# Substitutions in an antibody Fv directed at Cas2

The target was the CRISPR-associated endoribonuclease Cas2 from Peptostreptococcaceae.

Target sequence (residues cited without a prefix): MFVWVIYDIKLNKTRNRVIKQCKKYGLYRVQKSVFFGDIDLKALGSLKVLIRYIIDFKEDSVYVFPMTKKHLDEARFIGLSFDKSLVTGQTESIFF

Starting Fv (heavy chain H:, light chain L:, each numbered sequentially): VH: EVQLQQSGAELVRPGALVKLSCKASGFTISNDFIHWVKQRPEQGLELIGWIDVYDGYLIYDPKFQDKASITADTSSNTAYLQLSSLTSEDTAVYYCARSINPKSEYWGQGTTLTVSS VL: DIKMTQSPSSMSASLGESVTITCKASRDISDFLSWYQQKPWKSPKTLIYYADELADGVPSRFSGSGSGQDYSLTISSLESDDTATYYCLQSDDVLFTFGSGTKLELK

Backbone model:
């Protein structure tokens, strides 16, 4: 399933820990505070638990938005943006 | 004051079922994680599992998957650990622990379970 | 599952000495490592979070270090009150796993 992870995290150390977990679960950093990718339901559950364990509930916020493939195909990314094929499997998932 | 008060010691026969409790005061468990940890006599700490009480997400260590059932009752602000088909290997101290994040973790006092054959 | 190899399993040391306890993870855990102290008949108490961050109220003679797979807890200027078992815990995976523990005795 496709998901967006969007965050506003006050402390740099806390932010970096969330970033590490998002990357470990195969999400792509598509903007400074935005991750997006394809993740199975079990892995998403694990990621949400680890994010909740890391953040300060009084100071930080993290939004997790599911998106269907249909909605992704219809989505318009305006300006400098990531390549949808990185997450849809239209190309090999090779990242540098 | 934040506290986790665990139920009293249990002496049970093999094959029985027991339900241990962990009552929170000074905070509302619906915003928390509750961990259950086993410590056999003169042995180390083992995670049984944990519950994210906020959305009900449960995690069990595979070796406890058929042994343990973790639940929470937000109306009584209490978490529970149920252990089934008890054997002498279940004789241990059982801890509950609260965690919003590692810096605010709190432990209960432990419950001693003795399974007498 | 992430295995935590903790060493030594036990040690004795004198007042005022420094000791170091180590944990090795079976894979890189990206500093998601905590250190716990458990005194006889007591619940565990957190000393260190995220490899090197001291928990509130813990004396500065406790310190953590390491990265990747290899982590250490150092206790300087040992006091008699430091007689306890020490555990590491990884939190990089949702199946949190403890090290086997290090029993420290003061002479």
């Amino acid at each position: 399933m496709f998901v967006w992870v969007i965050y506003d995290i006050k402390l740099n150390k806390t932010r970096n820990r969330v970033i590490k977990q998002c990357k470990k679960y195969g999400l792509y950093r598509v903007q400074k505070s935005v991750f997006f990718g394809d993740i199975d339901l079990k892995a998403l559950g694990s990621l949400k638990v680890l994010i909740r364990y890391i953040i300060d509930f009084k100071e930080d916020s993290v939004y997790v938005f599911p998106m269907t493939k249909k909605h992704l195909d219809e989505a318009r990314f305006i300006g400098l943006s990531f390549d949808k094929s990185l997450v849809t499997g239209q190309t090999e998932s090779i990242f540098f | 004051e934040v506290q986790l008060q665990q139920s009293g010691a249990e002496l049970v026969r093999p094959g029985a079922l027991v339900k241990l409790s962990c009552k929170a005061s000074g905070f509302t468990i619906s915003n928390d994680f509750i961990h259950w940890v086993k410590q056999r006599p003169e042995q180390g700490l083992e995670l049984i599992g944990w519950i994210d009480v906020y959305d009900g997400y449960l995690i069990y260590d595979p070796k406890f998957q058929d042994k343990a059932s973790i639940t929470a009752d937000t109306s009584s602000n209490t978490a529970y650990l149920q252990l089934s088909s008890l054997t002498s290997e279940d004789t241990a101290v059982y801890y509950c622990a609260r965690s919003i994040n590692p810096k605010s973790e709190y432990w209960g006092q432990g419950t001693t379970l003795t399974v007498s054959s | 599952d992430i295995k935590m190899t903790q060493s030594p399993s036990s040690m004795s040391a004198s007042l005022g000495e420094s000791v170091t306890i180590t944990c090795k993870a079976s894979r890189d855990i990206s500093d998601f490592l905590s250190w716990y102290q458990q005194k006889p008949w007591k619940s565990p108490k957190t000393l260190i979070y995220y490899a090197d961050e001291l928990a509130d109220g813990v004396p500065s003679r406790f310190s953590g270090s390491g990265s990747g797979q290899d982590y250490s807890l150092t206790i300087s200027s040992l006091e008699s009150d430091d007689t306890a078992t020490y555990y590491c815990l990884q939190s990089d995976d949702v199946l949190f796993t403890f090290g086997s523990g290090t029993k420290l005795e003061l002479k």

All structures and effects on binding reported here were predicted by computation, not measured.

## Round 1

The starting design, serving as the first lead, received H:P102→I/L:Y50→Q/L:V94→M. H:P102 in CDR-H3 had rested on Y53, L:Y50 in CDR-L2 on R17, and L:V94 in CDR-L3 on S46, V49 and L50.

The variant ranked lower and was dropped. H:I102 still met Y53, but L:Q50 only grazed K13 and R17, and L:M94 lost V49. L:D52 gained a salt bridge to K13, while the L:E53 bridge to R17 and the L:D92 hydrogen bond to Q21 disappeared. Poorer coverage of R17 and V49 may have been responsible.

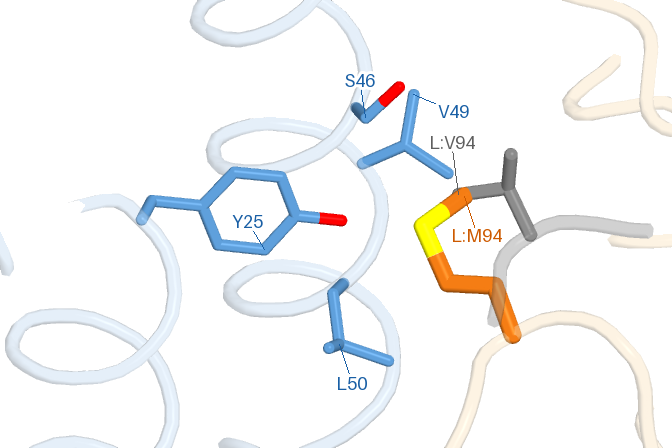
L:V94→M beside Y25, S46, V49 and L50, with the old side chain gray, the new one orange and target residues blue. In every panel, a dashed line is a polar contact in that particular model; the text follows the consensus of the predictions, so the two can differ.

## Round 2

Next came H:F33→L/H:D52→S/L:V94→I. H:F33 in CDR-H1 had lain against R52 and Y53, H:D52 in CDR-H2 had brushed R52, and L:V94 had covered S46, V49 and L50.

Predicted affinity was essentially unchanged, so the current lead stayed. H:L33 contacted V49 and R52, H:S52 had no stable partner, and L:I94 preserved the valine's contacts. New packing of H:S99 against Y53 possibly compensated for the missing phenyl ring.

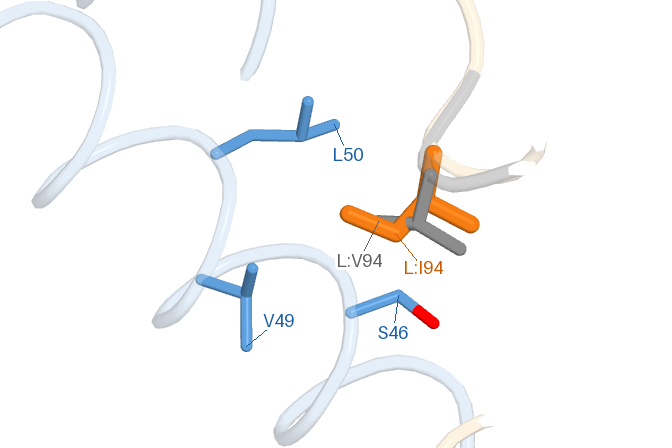
L:V94→I with target residues S46, V49 and L50.

## Round 3

This round combined H:Y57→W/L:F32→K/L:F96→V. H:Y57 in CDR-H2 had covered G45 and V49 and hydrogen-bonded to S46. L:F32 in CDR-L1 had contacted R17, Q21 and I54, and L:F96 in CDR-L3 had met Y53.

The combination was expected to reduce affinity and was not kept. H:W57 retained only G45, while L:V96 still reached Y53. L:K32 hydrogen-bonded to Q21 but lay near the like-charged K24, and L:D92 lost its hydrogen bonds to both. Repulsion and lost packing probably outweighed gains elsewhere, including an H:D52 salt bridge to K48.

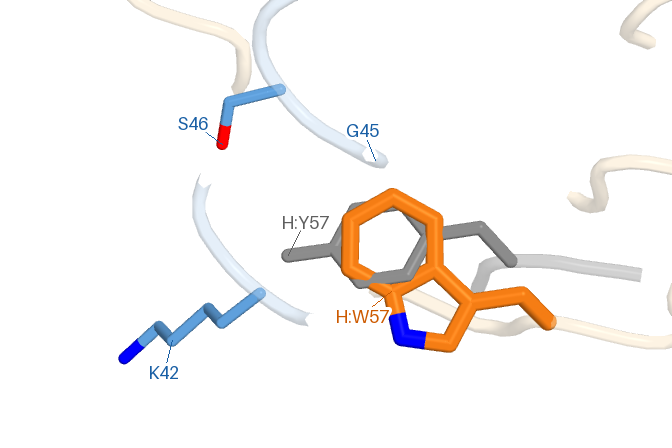
H:Y57→W near K42, G45 and S46, with the earlier binder superimposed on the new pose.

## Round 4

The substitutions were H:Y54→E/H:I100→L/L:S91→T. H:Y54 in CDR-H2 had made no lasting contact, H:I100 in CDR-H3 had skimmed R52 and Y53, and L:S91 in CDR-L3 had adjoined Y53.

This design ranked higher and became the current lead. H:E54 formed a salt bridge with R52, H:L100 reached F57, and L:T91 stayed against Y53. An acid near the arginine and added nonpolar contact were both plausible contributors, but their effects could not be separated.

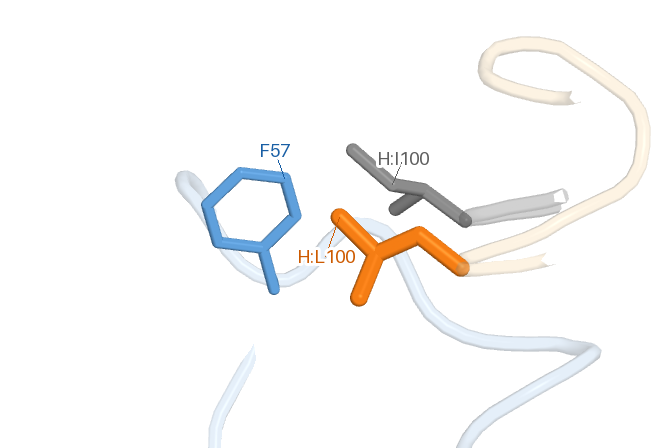
H:I100→L with target residue F57.

## Round 5

The current lead received H:D52→V/L:F32→W/L:Y50→L. In that design, H:D52 had formed a salt bridge with R52, L:F32 had spanned R17, Q21 and I54, and L:Y50 had flanked R17.

A large reduction in affinity was expected, and the variant was discarded. H:V52 traded the bridge for contact with V49, L:W32 met R17, Y53 and I54, and L:L50 scarcely reached K13 and R17. The L:E53 bridge to R17 also vanished. Weaker engagement of both arginines likely counted for more than new hydrogen bonds to K20 and the K42 backbone.

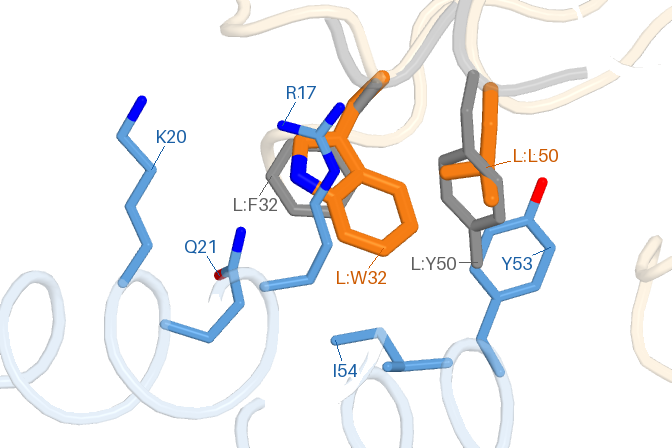
L:F32→W/L:Y50→L among R17, K20, Q21, Y53 and I54.

## Round 6

The pair H:D32→S/L:F96→L was tested. H:D32 in CDR-H1 had been in marginal contact with R52, and L:F96 had leaned on Y53.

It was expected to enhance affinity, and both substitutions were carried forward. H:S32 remained marginal, and L:L96 had no persistent target contact. Elsewhere, H:W50 gained packing against Y53 and H:I59 against V49. The benefit may therefore have been indirect, with neighboring side chains settling more closely onto the target helix.

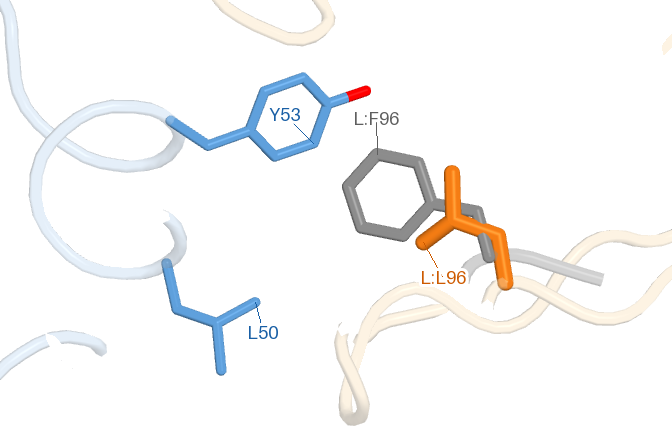
L:F96→L near target residues L50 and Y53.

## Round 7

This variant carried H:S99→F/H:P102→I/L:D92→S. In CDR-H3, H:S99 had grazed Y53 and H:P102 had rested on it. L:D92 in CDR-L3 had hydrogen-bonded to Q21 and held K24 through packing, a salt bridge and a backbone hydrogen bond.

It ranked about level with the current lead, which was retained. H:F99 and H:H35 engaged Y53, H:I102 bonded to it backbone to backbone, and L:S92 hydrogen-bonded to Q21 and K24. These gains were perhaps offset by loss of the salt bridges from L:D92 to K24 and H:D55 to K48, and of H:I59 packing on V49.

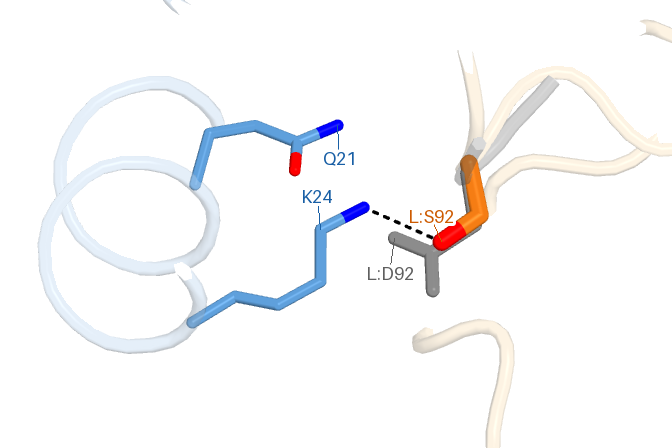
L:D92→S with target residues Q21 and K24.

## Round 8

The next set was H:S104→D/H:E105→I/L:D92→Y. In CDR-H3, H:S104 had lacked a steady partner and H:E105 had just reached Y53. L:D92 had engaged Q21 and K24, the latter partly through charge.

The resulting design ranked higher and replaced the current lead. L:Y92 gave up the salt bridge but lay against K24, with backbone hydrogen bonds to Q21 and K24. Neither heavy-chain substitution added a contact, and H:L100 left F57. L:S30 gained a hydrogen bond to K20, and L:R27 no longer sat close to K24. Aromatic packing along the lysine and reduced repulsion may have helped, although no substitution was isolated.

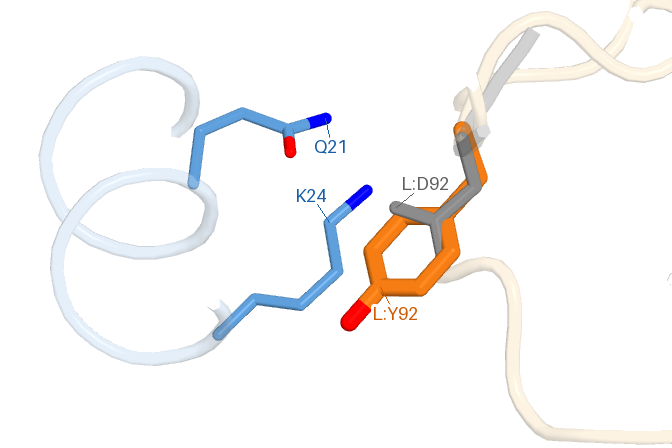
L:D92→Y with target residues Q21 and K24.

## Round 9

This round introduced H:I105→V/L:E53→Q/L:V94→L. H:I105 had brushed Y53, L:E53 in CDR-L2 had formed a salt bridge with R17, and L:V94 had covered S46, V49 and L50.

Reduced affinity was expected, so the set was rejected. H:V105 and L:L94 kept their predecessors' contacts, whereas neutral L:Q53 lost R17 and only skimmed K13. L:D93 gained a bridge to K24, but H:I59 left V49 and L:S30 lost its bond to K20. Removing an acid beside R17 was a likely cost.

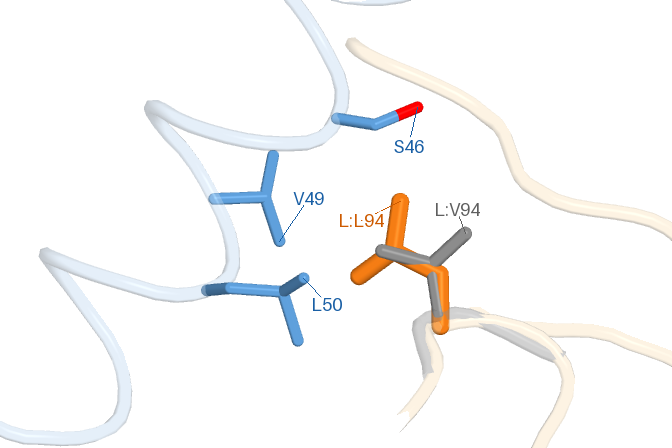
L:V94→L beside S46, V49 and L50.

## Round 10

The light chain received L:D31→Y/L:F32→E/L:V94→T. In CDR-L1, L:D31 had paired with the charge of R17, and L:F32 had contacted R17, Q21 and I54. L:V94 had met S46, V49 and L50.

The variant ranked far lower than the current lead. L:Y31 found no stable partner, and L:E32 bridged to R17 without reproducing the ring's packing. L:T94 lost V49, and the H:D55 bridge to K48 broke. The result suggested that charge pairing could not replace nonpolar coverage here.

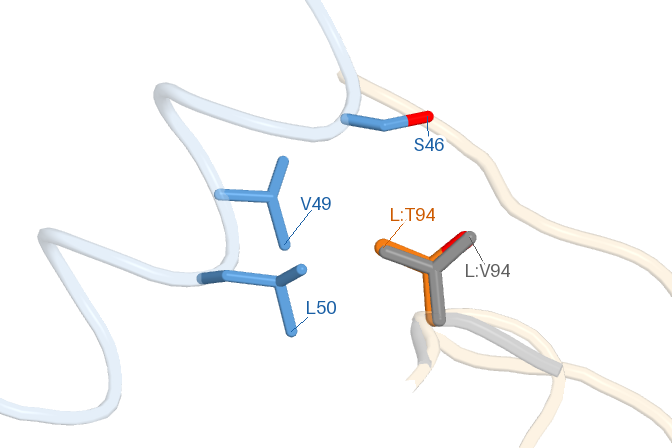
L:V94→T beside S46, V49 and L50.

## Round 11

Two substitutions were combined, H:N31→L/L:Y50→Q. H:N31 in CDR-H1 had made a backbone hydrogen bond to R52, and L:Y50 had lain along R17.

They were expected to reduce affinity sharply and were not adopted. H:L31 kept the backbone bond, and L:Q50 both contacted and hydrogen-bonded to R17, while L:S30 lost its bond to K20. The contacts did not readily explain so large an effect, although an aromatic face may suit arginine's flat, charged group better than an amide does.

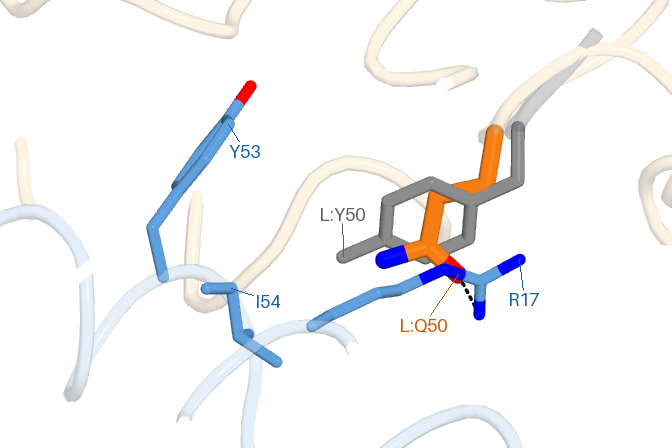
L:Y50→Q with R17, Y53 and I54.

## Round 12

The heavy chain received H:S32→E/H:Y57→M. H:S32 had lightly touched R52, while H:Y57 had covered G45 and V49 and hydrogen-bonded to the K42 backbone.

This pair ranked lower, leaving the current lead in place. H:E32 gained a salt bridge to R52, and H:M57 contacted K42 and G45 but lost V49 and the hydrogen bond. H:I59 also left V49, and Y53 lost H:F33 and H:W50 while gaining H:N101. Another bridge to R52 apparently could not repay the disrupted packing.

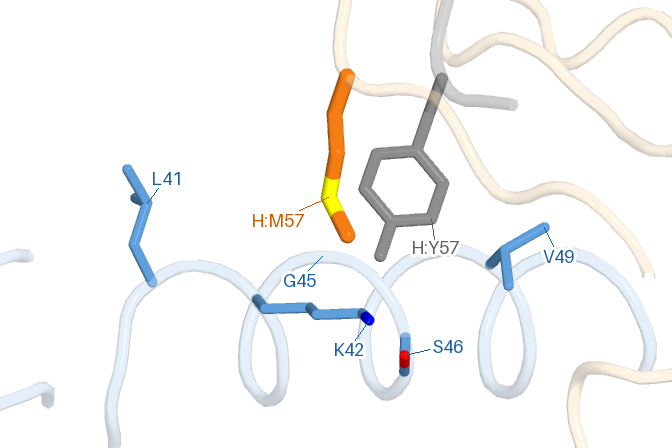
H:Y57→M among target residues L41, K42, G45, S46 and V49.

## Round 13

The substitutions H:D52→W/L:D31→E replaced two aspartates that had formed salt bridges, with R52 and R17 respectively.

Little change in affinity was expected, and neither was carried forward. H:W52 spread across K48, V49 and R52, whereas L:E31 had no steady contact. The H:E54 and H:D55 salt bridges and the H:Y57 bond to K42 were also lost, while H:L100 gained a backbone bond to R52. Broad indole packing may have roughly balanced the missing polar interactions.

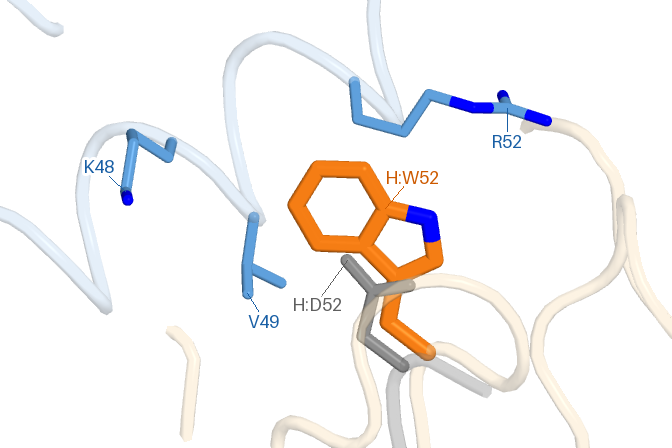
H:D52→W with K48, V49 and R52.

## Round 14

This round paired H:S99→W/L:Y50→Q. H:S99 had only bordered Y53, and L:Y50 had rested against R17.

The design ranked much lower and was set aside. H:W99 packed against Y53, L:Q50 contacted and hydrogen-bonded to R17, and salt bridges appeared at K13 and K24. However, H:F33 and H:W50 lost Y53, and H:Y57 lost V49. The bulky tryptophan may have displaced established aromatic contacts, compounding removal of the ring beside R17.

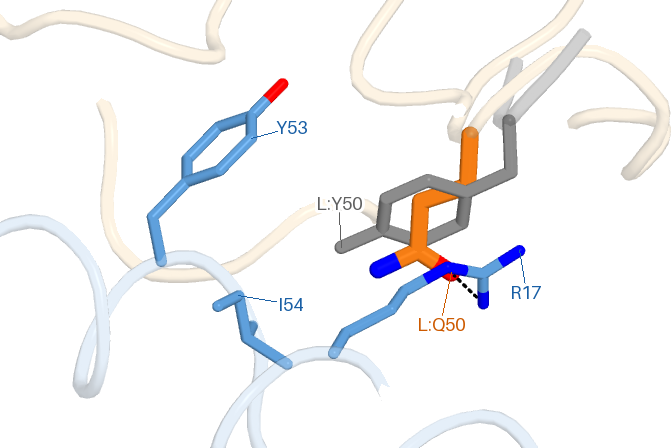
L:Y50→Q near R17, Y53 and I54.

## Round 15

The set H:N31→K/H:W50→F/H:N101→T touched all three heavy-chain CDRs. H:N31 had made a backbone bond to R52, H:W50 had spanned V49 and Y53, and H:N101 had grazed Y53.

These changes were expected to reduce affinity and were dropped. H:K31 preserved the backbone bond and H:T101 packed against Y53, but H:F50 reached only V49. H:I59 left V49, and hydrogen bonds to K42 and K20 disappeared. The smaller ring and an added positive charge near R52 were both possible causes.

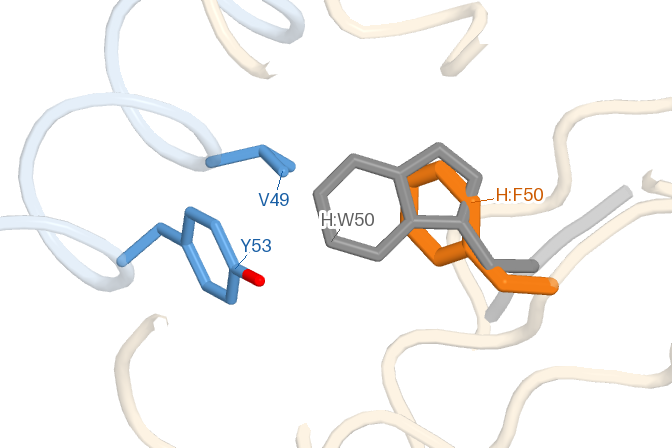
H:W50→F with V49 and Y53.

## Round 16

The current lead received H:N101→G/L:S30→Y. H:N101 had made slight contact with Y53, and L:S30 in CDR-L1 had both touched and hydrogen-bonded to K20.

The ranking was about the same, and the current lead stood. H:G101 remained peripheral to Y53. L:Y30 lay against K20 without the hydrogen bond, and L:Y92 added contact with Q21, suggesting an even trade of polar bonding for packing.

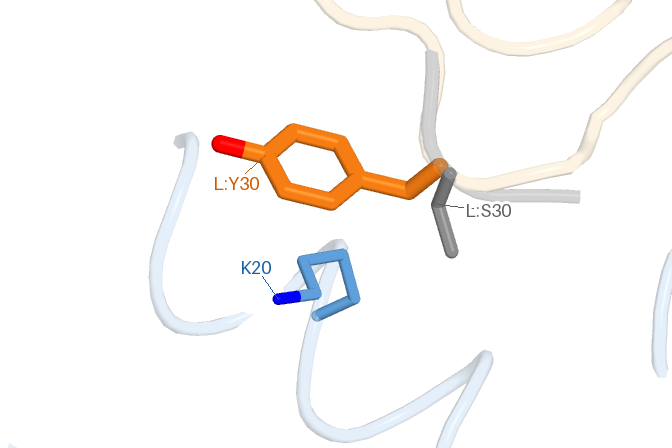
L:S30→Y beside target residue K20.

## Round 17

The combination H:P102→F/L:F32→E/L:Y92→D followed. H:P102 had met Y53, and L:F32 had covered R17, Q21 and I54. L:Y92 had rested on K24, with backbone bonds to Q21 and K24.

It was expected to reduce affinity greatly and was discarded. H:F102 reached R17, Y53 and I54, and L:E32 and L:D92 formed salt bridges with R17 and K24, respectively. L:R27 again approached K24, while H:W50 lost Y53 and H:I59 lost V49. As in round 10, exchanging aromatic packing for charge appeared unfavorable.

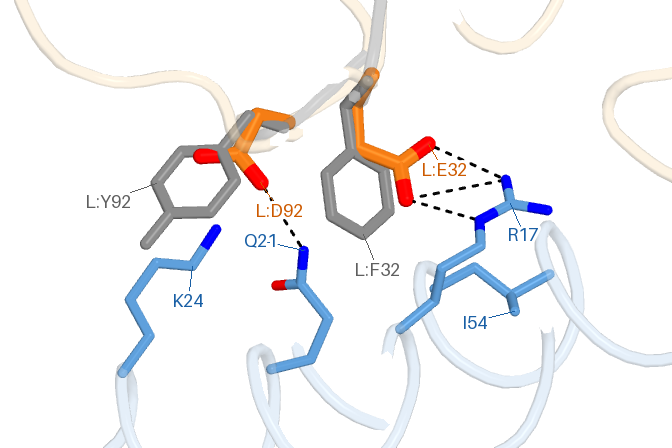
L:Y92→D/L:F32→E among R17, Q21, K24 and I54.

## Round 18

This variant carried H:S99→P/H:L100→N/L:V94→I. H:S99 had brushed Y53, H:L100 had skimmed R52 and Y53, and L:V94 had contacted S46, V49 and L50.

It ranked lower than the current lead. H:P99 packed against Y53, and H:N100 and L:I94 kept the earlier contacts. H:W50 lost Y53, H:I59 lost V49, and L:S30 lost its bond to K20. Because L:V94→I had appeared in a neutral variant in round 2, altered CDR-H3 shape seemed the likelier cause.

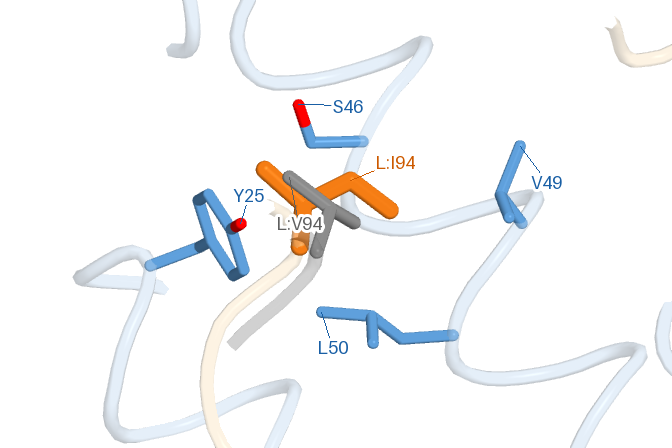
L:V94→I with Y25, S46, V49 and L50.

## Final design and predicted preferences

The best design was the lead from round 8, which ranked far higher than the start. It carried H:D32→S/H:Y54→E/H:I100→L/H:S104→D/H:E105→I and L:S91→T/L:D92→Y/L:F96→L.

Final sequence: VH: EVQLQQSGAELVRPGALVKLSCKASGFTISNSFIHWVKQRPEQGLELIGWIDVEDGYLIYDPKFQDKASITADTSSNTAYLQLSSLTSEDTAVYYCARSLNPKDIYWGQGTTLTVSS VL: DIKMTQSPSSMSASLGESVTITCKASRDISDFLSWYQQKPWKSPKTLIYYADELADGVPSRFSGSGSGQDYSLTISSLESDDTATYYCLQTYDVLLTFGSGTKLELK

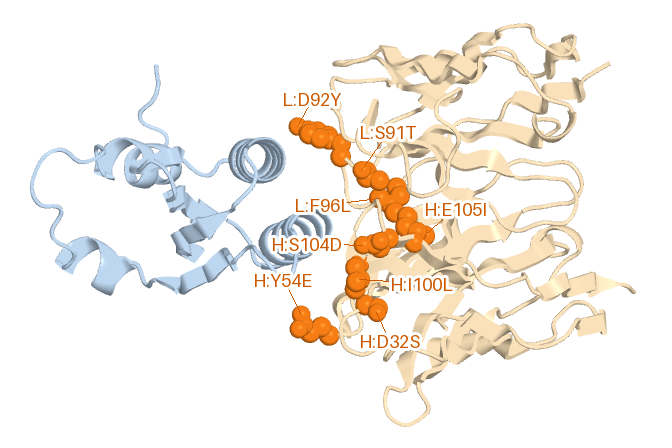
The final complex, with the target pale blue, the binder pale orange and side chains differing from the start shown as orange spheres.

Because substitutions were always grouped, preferences at single positions remained inferences. The predictions favored aromatic and aliphatic coverage of the helical patch around V49 and Y53. H:F33 and H:W50 spanned both residues, H:Y57, H:I59 and a compact hydrophobe at L:V94 covered V49, and H:P102 and L:T91 adjoined Y53.

On the helix bearing R17 and K24, the predictions favored rings at L:F32, L:Y50 and L:Y92. Every variant that replaced L:F32 or L:Y50 ranked lower, often by a wide margin. Acids complemented this packing, with L:D31 and L:E53 at R17, H:D52 and H:E54 at R52, and H:D55 at K48, although a variant with H:W52 tolerated losing several of these bridges.

The changes to avoid were charged or polar replacements for the rings beside R17, a positive charge near K24, and substitutions that uncovered V49 or Y53. Overall, the predictions favored salt bridges added around intact nonpolar packing over bridges gained at its expense.